Substitution trials on a minibinder against a Priestia DUF1433 domain-containing protein

The target was a DUF1433 domain-containing protein from Priestia.

Target sequence: MSDQELAEQHGKKMKPAIKKLLKEQDINHFITSIHFEDDIYINPMGHIIVDGYVNNDPKYSFSADLLMTSKEVGSLSTSPELSEKFIDKDEEARLLKEAEEEDKQNSGK

Starting binder sequence: NKDEELLEELVEAFEEAVENGASDPEIRRIFQEMIDNGFSLIEILEALRDDASAYRVLLKFVAEYLQ

Predicted starting complex, target first:
């Protein structure tokens, strides 16, 4: 079996894990559908790449980076448009306030 | 001026590292370099606000830094 055929087999097997990660990040319940691109490929670093998008809109795209030897997703990247939908606005507001307080402490004001 | 140019360079490096799927330790080193060069947390957060994929990673590091 070729390296490409093995990568395709592993990438297909990992789709449920990729879906799980997307659902875990989807704290605002934005995702209504997930589409995986048919083209599963190996990047120059030897990682298996599975691309897709959500809600029938390619601007809400994601890319999963997989290793042949791992049963876990190595990394999951999302487009800026999709990433914006995953921001916890209450947590962001809290962190901005705490950052302002930390900056005042460090600036001496 | 020079400090603003340095922040822009580090922000671009941070964004590129996130886009290219660099490891968390590699991306965190860029964040630490911003801190070491005296940029405030708010300056860094505002500089990355328009790139939500990088911004989400930055929010994680800021949360860890503030612990």
């Amino acid at each position: 079996m070729s390296d490409q055929e093995l990568a395709e087999q592993h990438g297909k097997k990992m789709k449920p894990a990729i879906k799980k990660l997307l659902k875990e990040q989807d704290i605002n319940h934005f995702i209504t559908s997930i589409h995986f691109e048919d083209d599963i490929y190996i990047n120059p670093m030897g990682h298996i790449i599975v691309d897709g998008y959500v809600n029938n809109d390619p601007k809400y795209s994601f890319s999963a980076d997989l290793l042949m030897t791992s049963k876990e997703v190595g990394s999951l990247s999302t487009s800026p448009e999709l990433s914006e939908k995953f921001i916890d606005k209450d947590e962001e507001a809290r962190l901005l306030k705490e950052a302002e307080e930390e900056d005042k402490q460090n600036s001496g004001k | 001026n020079k400090d603003e140019e340095l922040l822009e360079e580090l922000v671009e490096a941070f964004e590129e590292a996130v886009e290219n799927g660099a490891s968390d330790p590699e991306i965190r080193r860029i964040f630490q370099e911003m801190i070491d060069n005296g940029f405030s947390l708010i300056e860094i957060l505002e500089a990355l606000r328009d790139d939500a994929s990088a911004y989400r990673v930055l929010l994680k590091f800021v949360a860890e830094y503030l612990q």

All structures here were predicted, and every statement about binding was computed from their interfaces rather than measured.

Trial 1. Leu41Phe/Asp51Glu/Tyr55His was expected to be a much weaker binder than the starting design, which served as the first reference. In that reference, binder Leu41 in helix 3 lay against target Ala99 and Glu102 and hydrogen-bonded through its backbone to Asp103. Binder Tyr55 in helix 4 rested on target Ile87 and Glu92, with a hydrogen bond to the latter, while loop residue Asp51 made no consistent contact. The variant could not be placed reliably on the target, so its contacts could not be read and no single substitution could be blamed.

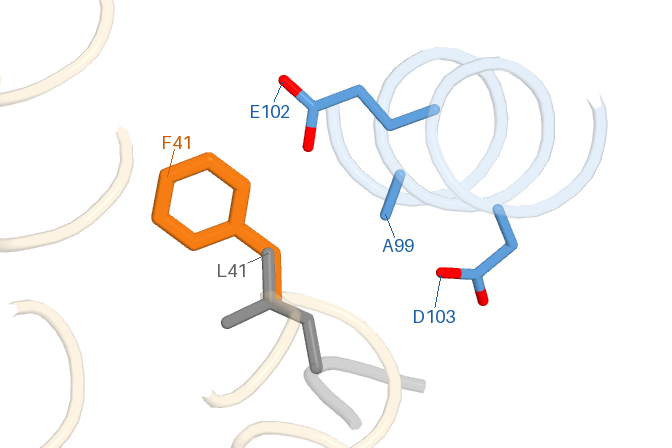
Leu41Phe beside target Ala99, Glu102 and Asp103, with the old side chain in gray, the new one in orange and target residues in blue. Here and below, any dashes link polar atoms that lie close in one sampled model; only those that persist from model to model count as bonds in the text.

Trial 2. With Leu41Phe/Leu45Met/Arg56Lys, the prediction was for a weaker binder. Binder Arg56 had hydrogen-bonded to target Gln25 and lain across Ser83, Phe86 and Ile87, whereas the shorter lysine only grazed this area. Met45 kept leucine's contact with target Leu96 and added Leu95. Phe41 still met Ala99 and Glu102, but binder residues 40 to 42 all lost their hydrogen bonds to target Asp103. Either the disturbed start of helix 3 or the thinner packing at position 56 could have been responsible.

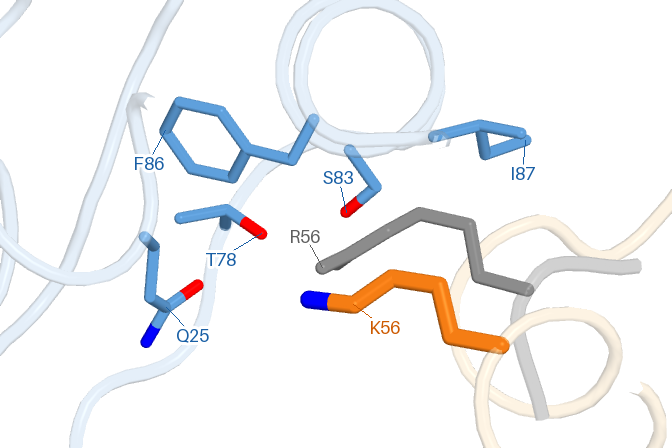
Arg56Lys with target Gln25, Ser83, Phe86 and Ile87.

Trial 3. Ser53Pro was expected to be a stronger binder and became the reference. Near the start of helix 4, the binder's serine had only brushed target Thr78, Pro80 and Ser83, while proline sat firmly against Pro80 and Ser83. Proline is well tolerated in the first turn of a helix, and its ring probably supplied both nonpolar surface and a stiffer backbone. The gain came despite binder Leu59 losing contact with target Glu92.

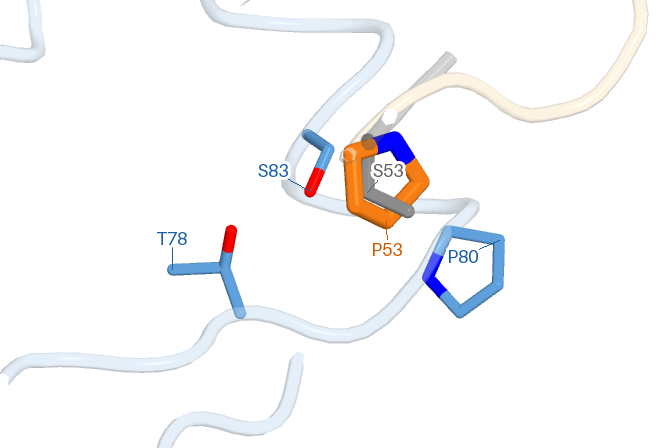
Ser53Pro with target Thr78, Pro80 and Ser83.

Trial 4. A weaker binder was predicted for Leu41Phe/Ala63Asn/Leu66Trp. Binder Asn63 kept alanine's contact with target Leu95 and added a hydrogen bond to Arg94. At the end of helix 4, Leu66 had touched target Glu98 and Glu102; tryptophan spread over Leu95, Glu98 and Ala99 and hydrogen-bonded to Glu102. Phe41, however, retained only Ala99, and binder residues 40 to 42 again lost their hydrogen bonds to target Asp103. The losses in helix 3 appeared to outweigh the additions in helix 4.

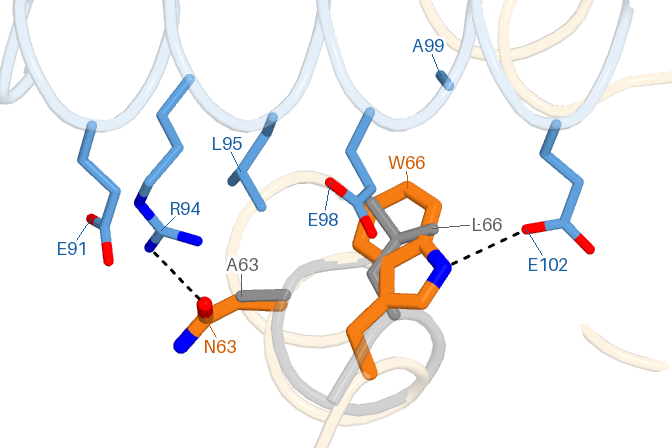
Leu66Trp and Ala63Asn with target Arg94, Leu95, Glu98, Ala99 and Glu102.

Trial 5. Leu66Arg alone gave what was expected to be a weaker binder. The arginine formed salt bridges with target Glu98 and Glu102, the residues leucine had leaned against. Meanwhile binder Ser40 came away from target Asp103, and binder Leu41 from Ala99. Exposed salt bridges often yield little because water competes for both partners, and these may have come at the cost of the neighbouring fit.

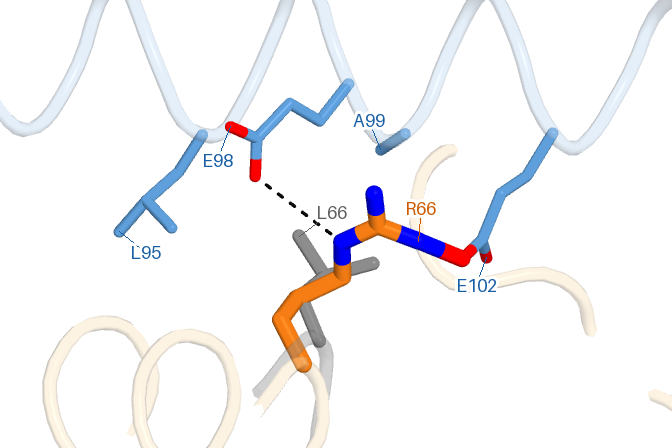
Leu66Arg with target Glu98, Ala99 and Glu102.

Trial 6. The Tyr55Asn/Ala63Pro/Tyr65Leu variant was predicted to be a far weaker binder. No dependable bound arrangement emerged. The substitutions removed the binder's aromatic ring from target Ile87 and Glu92, put proline where alanine had met target Leu95, and replaced Tyr65, which had only skimmed target Glu102. A proline this far into a helix breaks backbone hydrogen bonding, so distortion of helix 4 was plausible, as was a cost from losing the ring at 55.

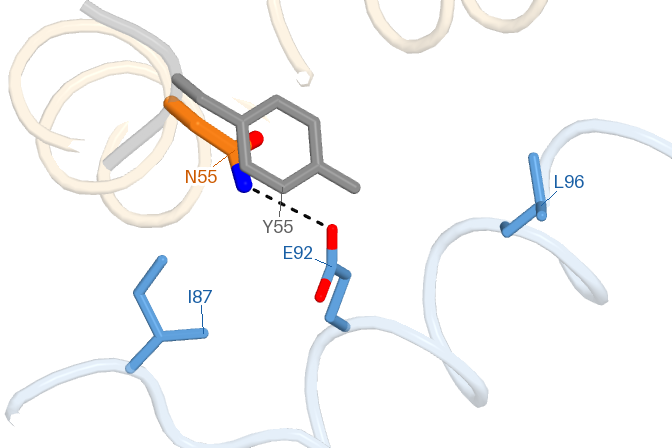
Tyr55Asn with target Ile87, Glu92 and Leu96.

Trial 7. Leu41Asn/Arg49His/Pro53Gln was also expected to be a much weaker binder. Binder Asn41 hydrogen-bonded to target Glu102 but gave up leucine's packing, and the hydrogen bonds from residues 40 to 42 to target Asp103 disappeared. Binder Arg49 in helix 3 had formed salt bridges with target Glu84 and Glu92, close to the like-charged Lys89; histidine scarcely reached Glu92. Gln53 left target Pro80 and Ser83 for a hydrogen bond to the Leu76 backbone. The new polar contacts seemed poor compensation, though the three effects could not be separated.

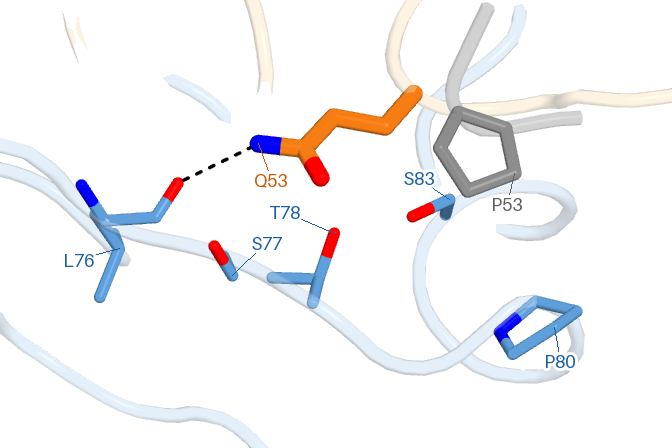
Pro53Gln with target Leu76, Pro80 and Ser83.

Trial 8. For Ser40Leu/Leu41Met/Ala52Asn, the expectation was a far weaker binder. In the loop before helix 3, binder Leu40 touched target Asp103 but lacked serine's hydrogen bond. Met41 kept Ala99 and the backbone bond to Asp103 while losing Glu102. Binder Ala52, in helix 4, had nestled among target Pro80, Ser83 and Glu84; asparagine hydrogen-bonded to the Pro80 backbone but lost Glu84, as did binder Arg49. Both ends of the interface had changed, and the cause remained unresolved.

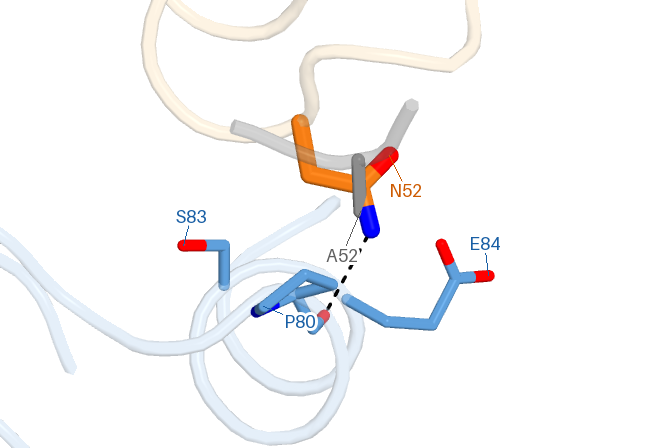
Ala52Asn with target Pro80, Ser83 and Glu84.

Trial 9. Leu41Ser/Leu45Ala/Ala63Glu was predicted to be a much weaker binder than the reference. With both helix 3 leucines shortened, binder Ser41 hardly reached target Ala99 and Glu102, and Ala45 hardly reached Leu96. Binder Ile42 gained contact with target Leu96 but lost its backbone bond to Asp103. Glu63 stayed on target Leu95, with its negative charge near Glu91. Lost hydrophobic packing was a likely cause, with charge repulsion another candidate.

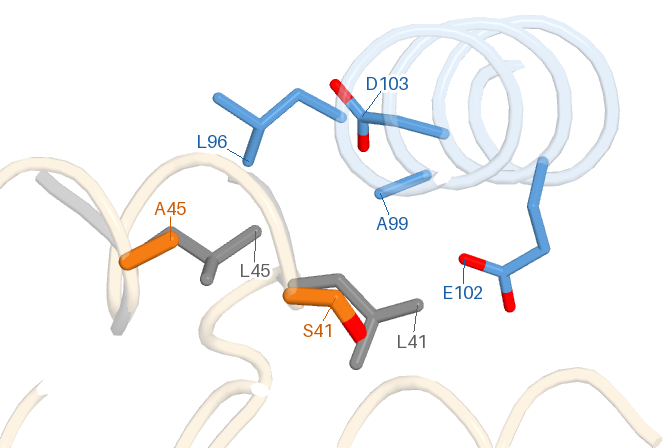
Leu41Ser and Leu45Ala with target Leu96, Ala99, Glu102 and Asp103.

Trial 10. Glu19Lys/Ala52Pro/Arg56Leu was expected to be a stronger binder, and all three substitutions were carried into the new reference. Binder position 19, in helix 1, had no lasting target contact before or after. Pro52 kept alanine's contacts with target Pro80, Ser83 and Glu84. Leu56 gave up arginine's hydrogen bond to target Gln25 but still covered Ser83, Phe86 and Ile87. Leucine may have suited this largely nonpolar patch better, and proline may have steadied the start of helix 4, but neither was tested alone.

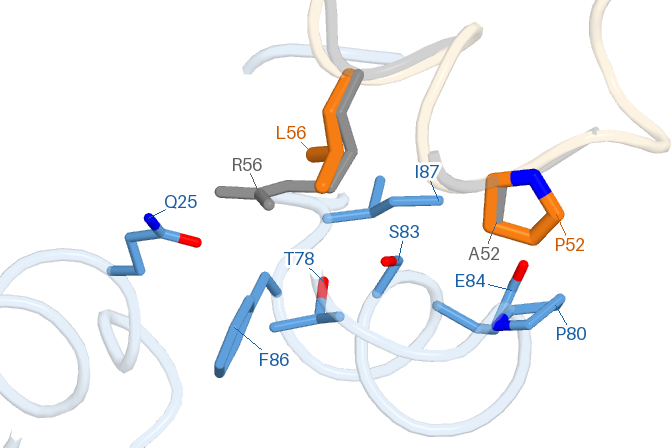
Arg56Leu and Ala52Pro with target Gln25, Pro80, Ser83, Glu84, Phe86 and Ile87.

Trial 11. Pro53Met/Tyr55Phe/Leu66Met was expected to be about as strong a binder as the reference, which was retained. Binder Met53 traded target Pro80 and Ser83 for Ser77, and Met66 kept Glu98 but not Glu102. Phe55 still lay on target Ile87 and Glu92 without the hydrogen bond, suggesting that the ring mattered more than its hydroxyl. Elsewhere, binder Val62 gained target Leu95 and Arg49 settled against Glu92, while Ser40 left Asp103 and Leu41 left Glu102. Gains and losses may have cancelled.

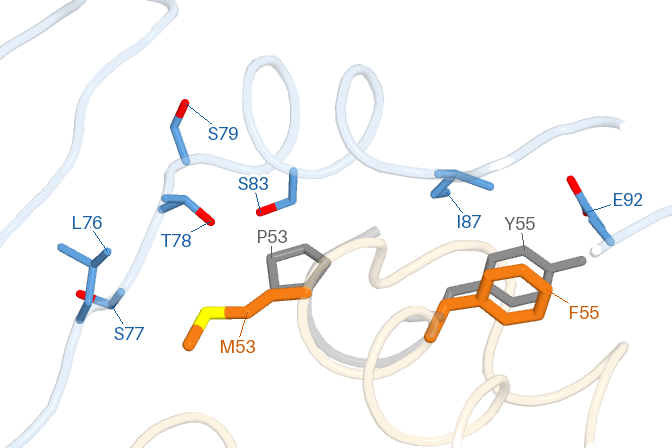
Pro53Met and Tyr55Phe with target Ser77, Ser83, Ile87 and Glu92.

Trial 12. The single substitution Pro52Phe yielded a predicted weaker binder. Phenylalanine retained target Pro80, Ser83 and Glu84 and reached Ile87 too. Binder Leu59 gained target Ile87 and Glu92, while binder Arg49 lost its salt bridges to Glu84 and Glu92. The large ring may have shifted how the helices sat, or proline's rigidity may have been missed.

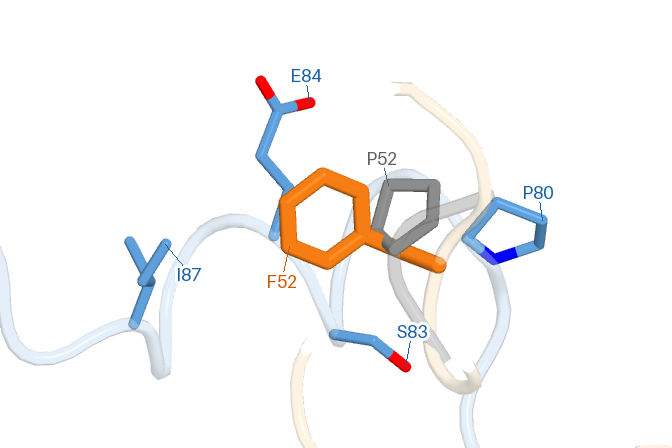
Pro52Phe with target Pro80, Ser83, Glu84 and Ile87.

Trial 13. Leu41Arg was expected to be a weaker binder. Arginine still lay along target Ala99 and Glu102 and added a salt bridge to Glu102. However, the backbone bonds from binder residues 41 and 42 to target Asp103 were lost, along with binder Leu66's contact with Glu102. This isolated change supported the inference that leucine's shape seated the start of helix 3 better than a complementary charge did.

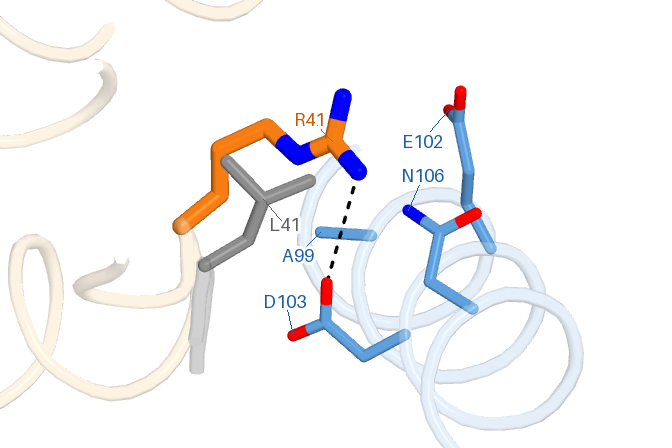
Leu41Arg with target Ala99, Glu102 and Asp103.

Trial 14. Ala63Glu left the design expected to be neither a stronger nor a weaker binder, and was not kept. The binder's glutamate preserved the contact with target Leu95 and formed a salt bridge with Arg94, but also sat near Glu91. Attraction and repulsion may have offset each other. This pointed to the shortened leucines as the likelier problem in trial 9, although the reference had since changed.

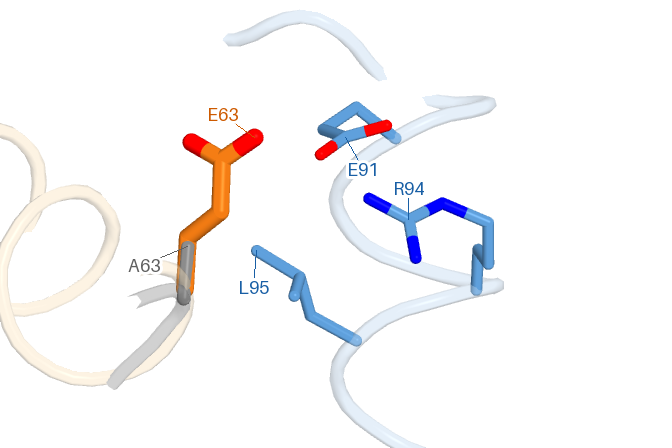
Ala63Glu with target Glu91, Arg94 and Leu95.

Trial 15. The prediction for Leu41Ile/Ile42Trp/Leu56Met was a weaker binder. Binder Ile41 held only target Ala99. Trp42 kept isoleucine's contacts with target Ala99 and Glu100 and extended to Leu96 and Asp103, but neither position retained its backbone bond to Asp103. Binder Met56 touched target Phe86 and lost Ser83 and Ile87. All three replacements were hydrophobic, so shape probably mattered as well as nonpolar character.

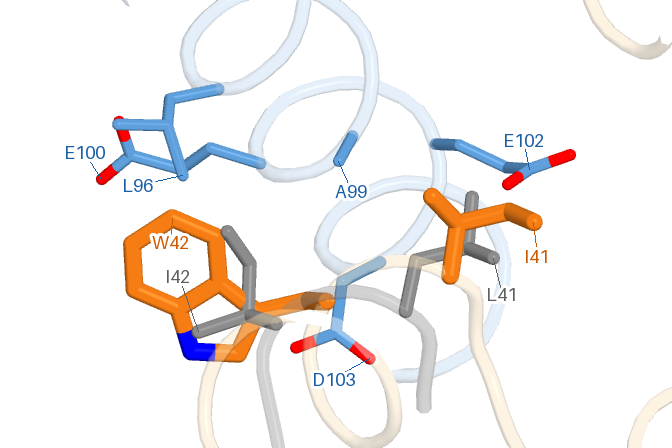
Ile42Trp and Leu41Ile with target Leu96, Ala99, Glu100, Glu102 and Asp103.

Trial 16. Arg49Asn was expected to be a binder of similar strength, and the reference stood. Asparagine made no persistent target contact, giving up the salt bridges to target Glu84 and Glu92 but also removing the positive charge near Lys89. Arginine's net contribution therefore seemed small, making its lost salt bridges an unlikely sole explanation for trials 7, 8 and 12.

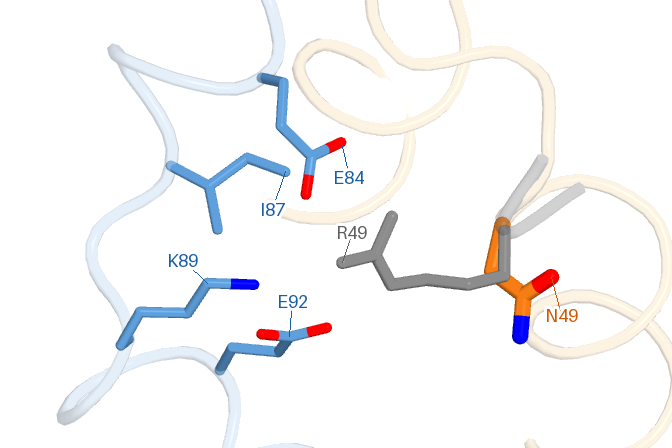
Arg49Asn with target Glu84, Lys89 and Glu92.

Trial 17. A stronger binder was predicted for Asn1Ser/Ser40Thr/Glu46Arg, which became the reference. Binder positions 1 and 46 had no regular target contact in either form, and Thr40 touched target Asp103 without serine's hydrogen bond. The contacts did not explain the gain. Replacing glutamate with arginine could have improved long-range attraction to the acidic target surface, but that substitution was not isolated.

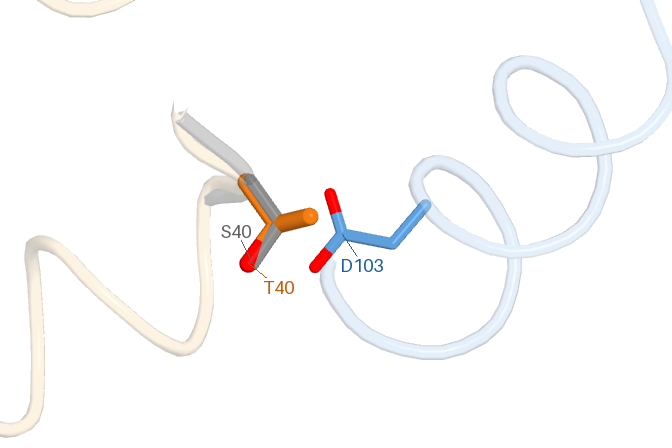
Ser40Thr with target Asp103.

Trial 18. Leu45Tyr/Tyr55Asn/Leu56Ile was expected to be a much weaker binder. Binder Tyr45 kept target Leu96 and added packing and a hydrogen bond to Glu92. Asn55 still touched target Ile87 and hydrogen-bonded to Glu92 but no longer lay against that glutamate, and Ile56 kept Ser83 and Ile87 while losing Phe86. Reduced nonpolar coverage by helix 4 was a plausible cause, though a cost from the bulkier Tyr45 could not be excluded.

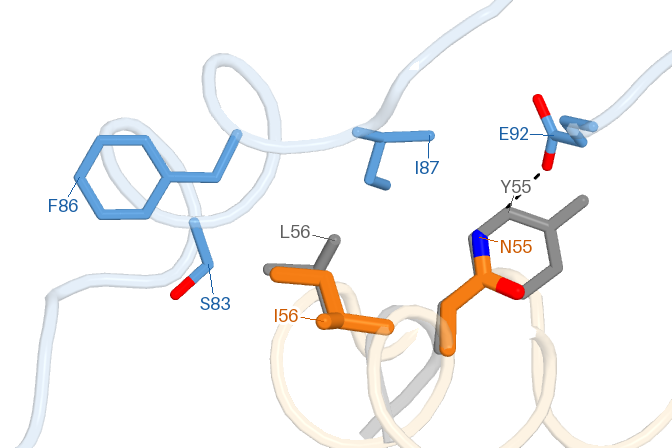
Leu56Ile and Tyr55Asn with target Ser83, Phe86, Ile87 and Glu92.

The best design overall came from trial 17 and carried Asn1Ser/Glu19Lys/Ser40Thr/Glu46Arg/Ala52Pro/Ser53Pro/Arg56Leu. It was expected to be a much stronger binder than the starting design, and its interface was predicted with confidence.

Final binder sequence: SKDEELLEELVEAFEEAVKNGASDPEIRRIFQEMIDNGFTLIEILRALRDDPPAYLVLLKFVAEYLQ

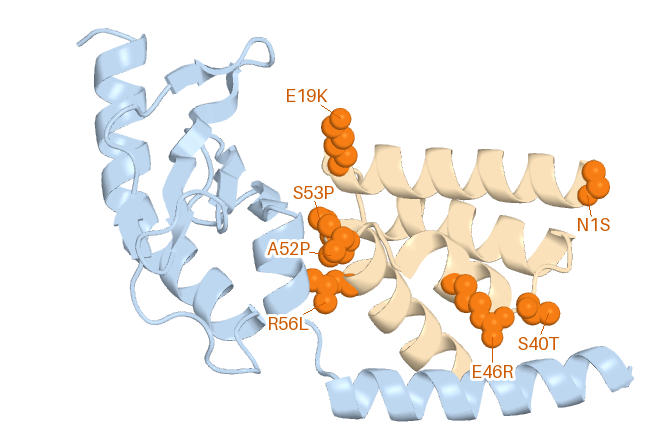
The whole final complex, with the target in pale blue, the binder in pale orange and side chains that differ from the start as orange spheres.

For this target, the predictions favored closely fitting nonpolar side chains on binder helices 3 and 4. In helix 3, these were Leu41 against target Ala99 and Glu102, Ile42 against Ala99 and Glu100, and Leu45 against Leu96, with the backbone at 41 and 42 hydrogen-bonded to target Asp103. Every variant that replaced Leu41 was predicted to bind more weakly, although only arginine was tested alone. Threonine suited position 40 even without a hydrogen bond.

In helix 4, the predictions favored prolines at 52 and 53 against target Pro80 and Ser83, an aromatic ring such as tyrosine or phenylalanine at 55 over Ile87 and Glu92, and leucine at 56 across Ser83, Phe86 and Ile87. Binder Leu59 and Ala63 covered target Leu95, and Leu66 lay along Glu98, Ala99 and Glu102. Position 49 tolerated losing its charge, and 63 tolerated gaining one.

The predictions argued against arginine at 41 or 66 and a bulky ring at 52. On the less direct evidence of combined substitutions, they also disfavored small side chains at 41 and 45, histidine or asparagine at 55, and proline deep within helix 4. Although the target surface was rich in acidic residues, added salt bridges did not improve predicted binding, and the favored designs were those that preserved the packing and the backbone bonds to target Asp103.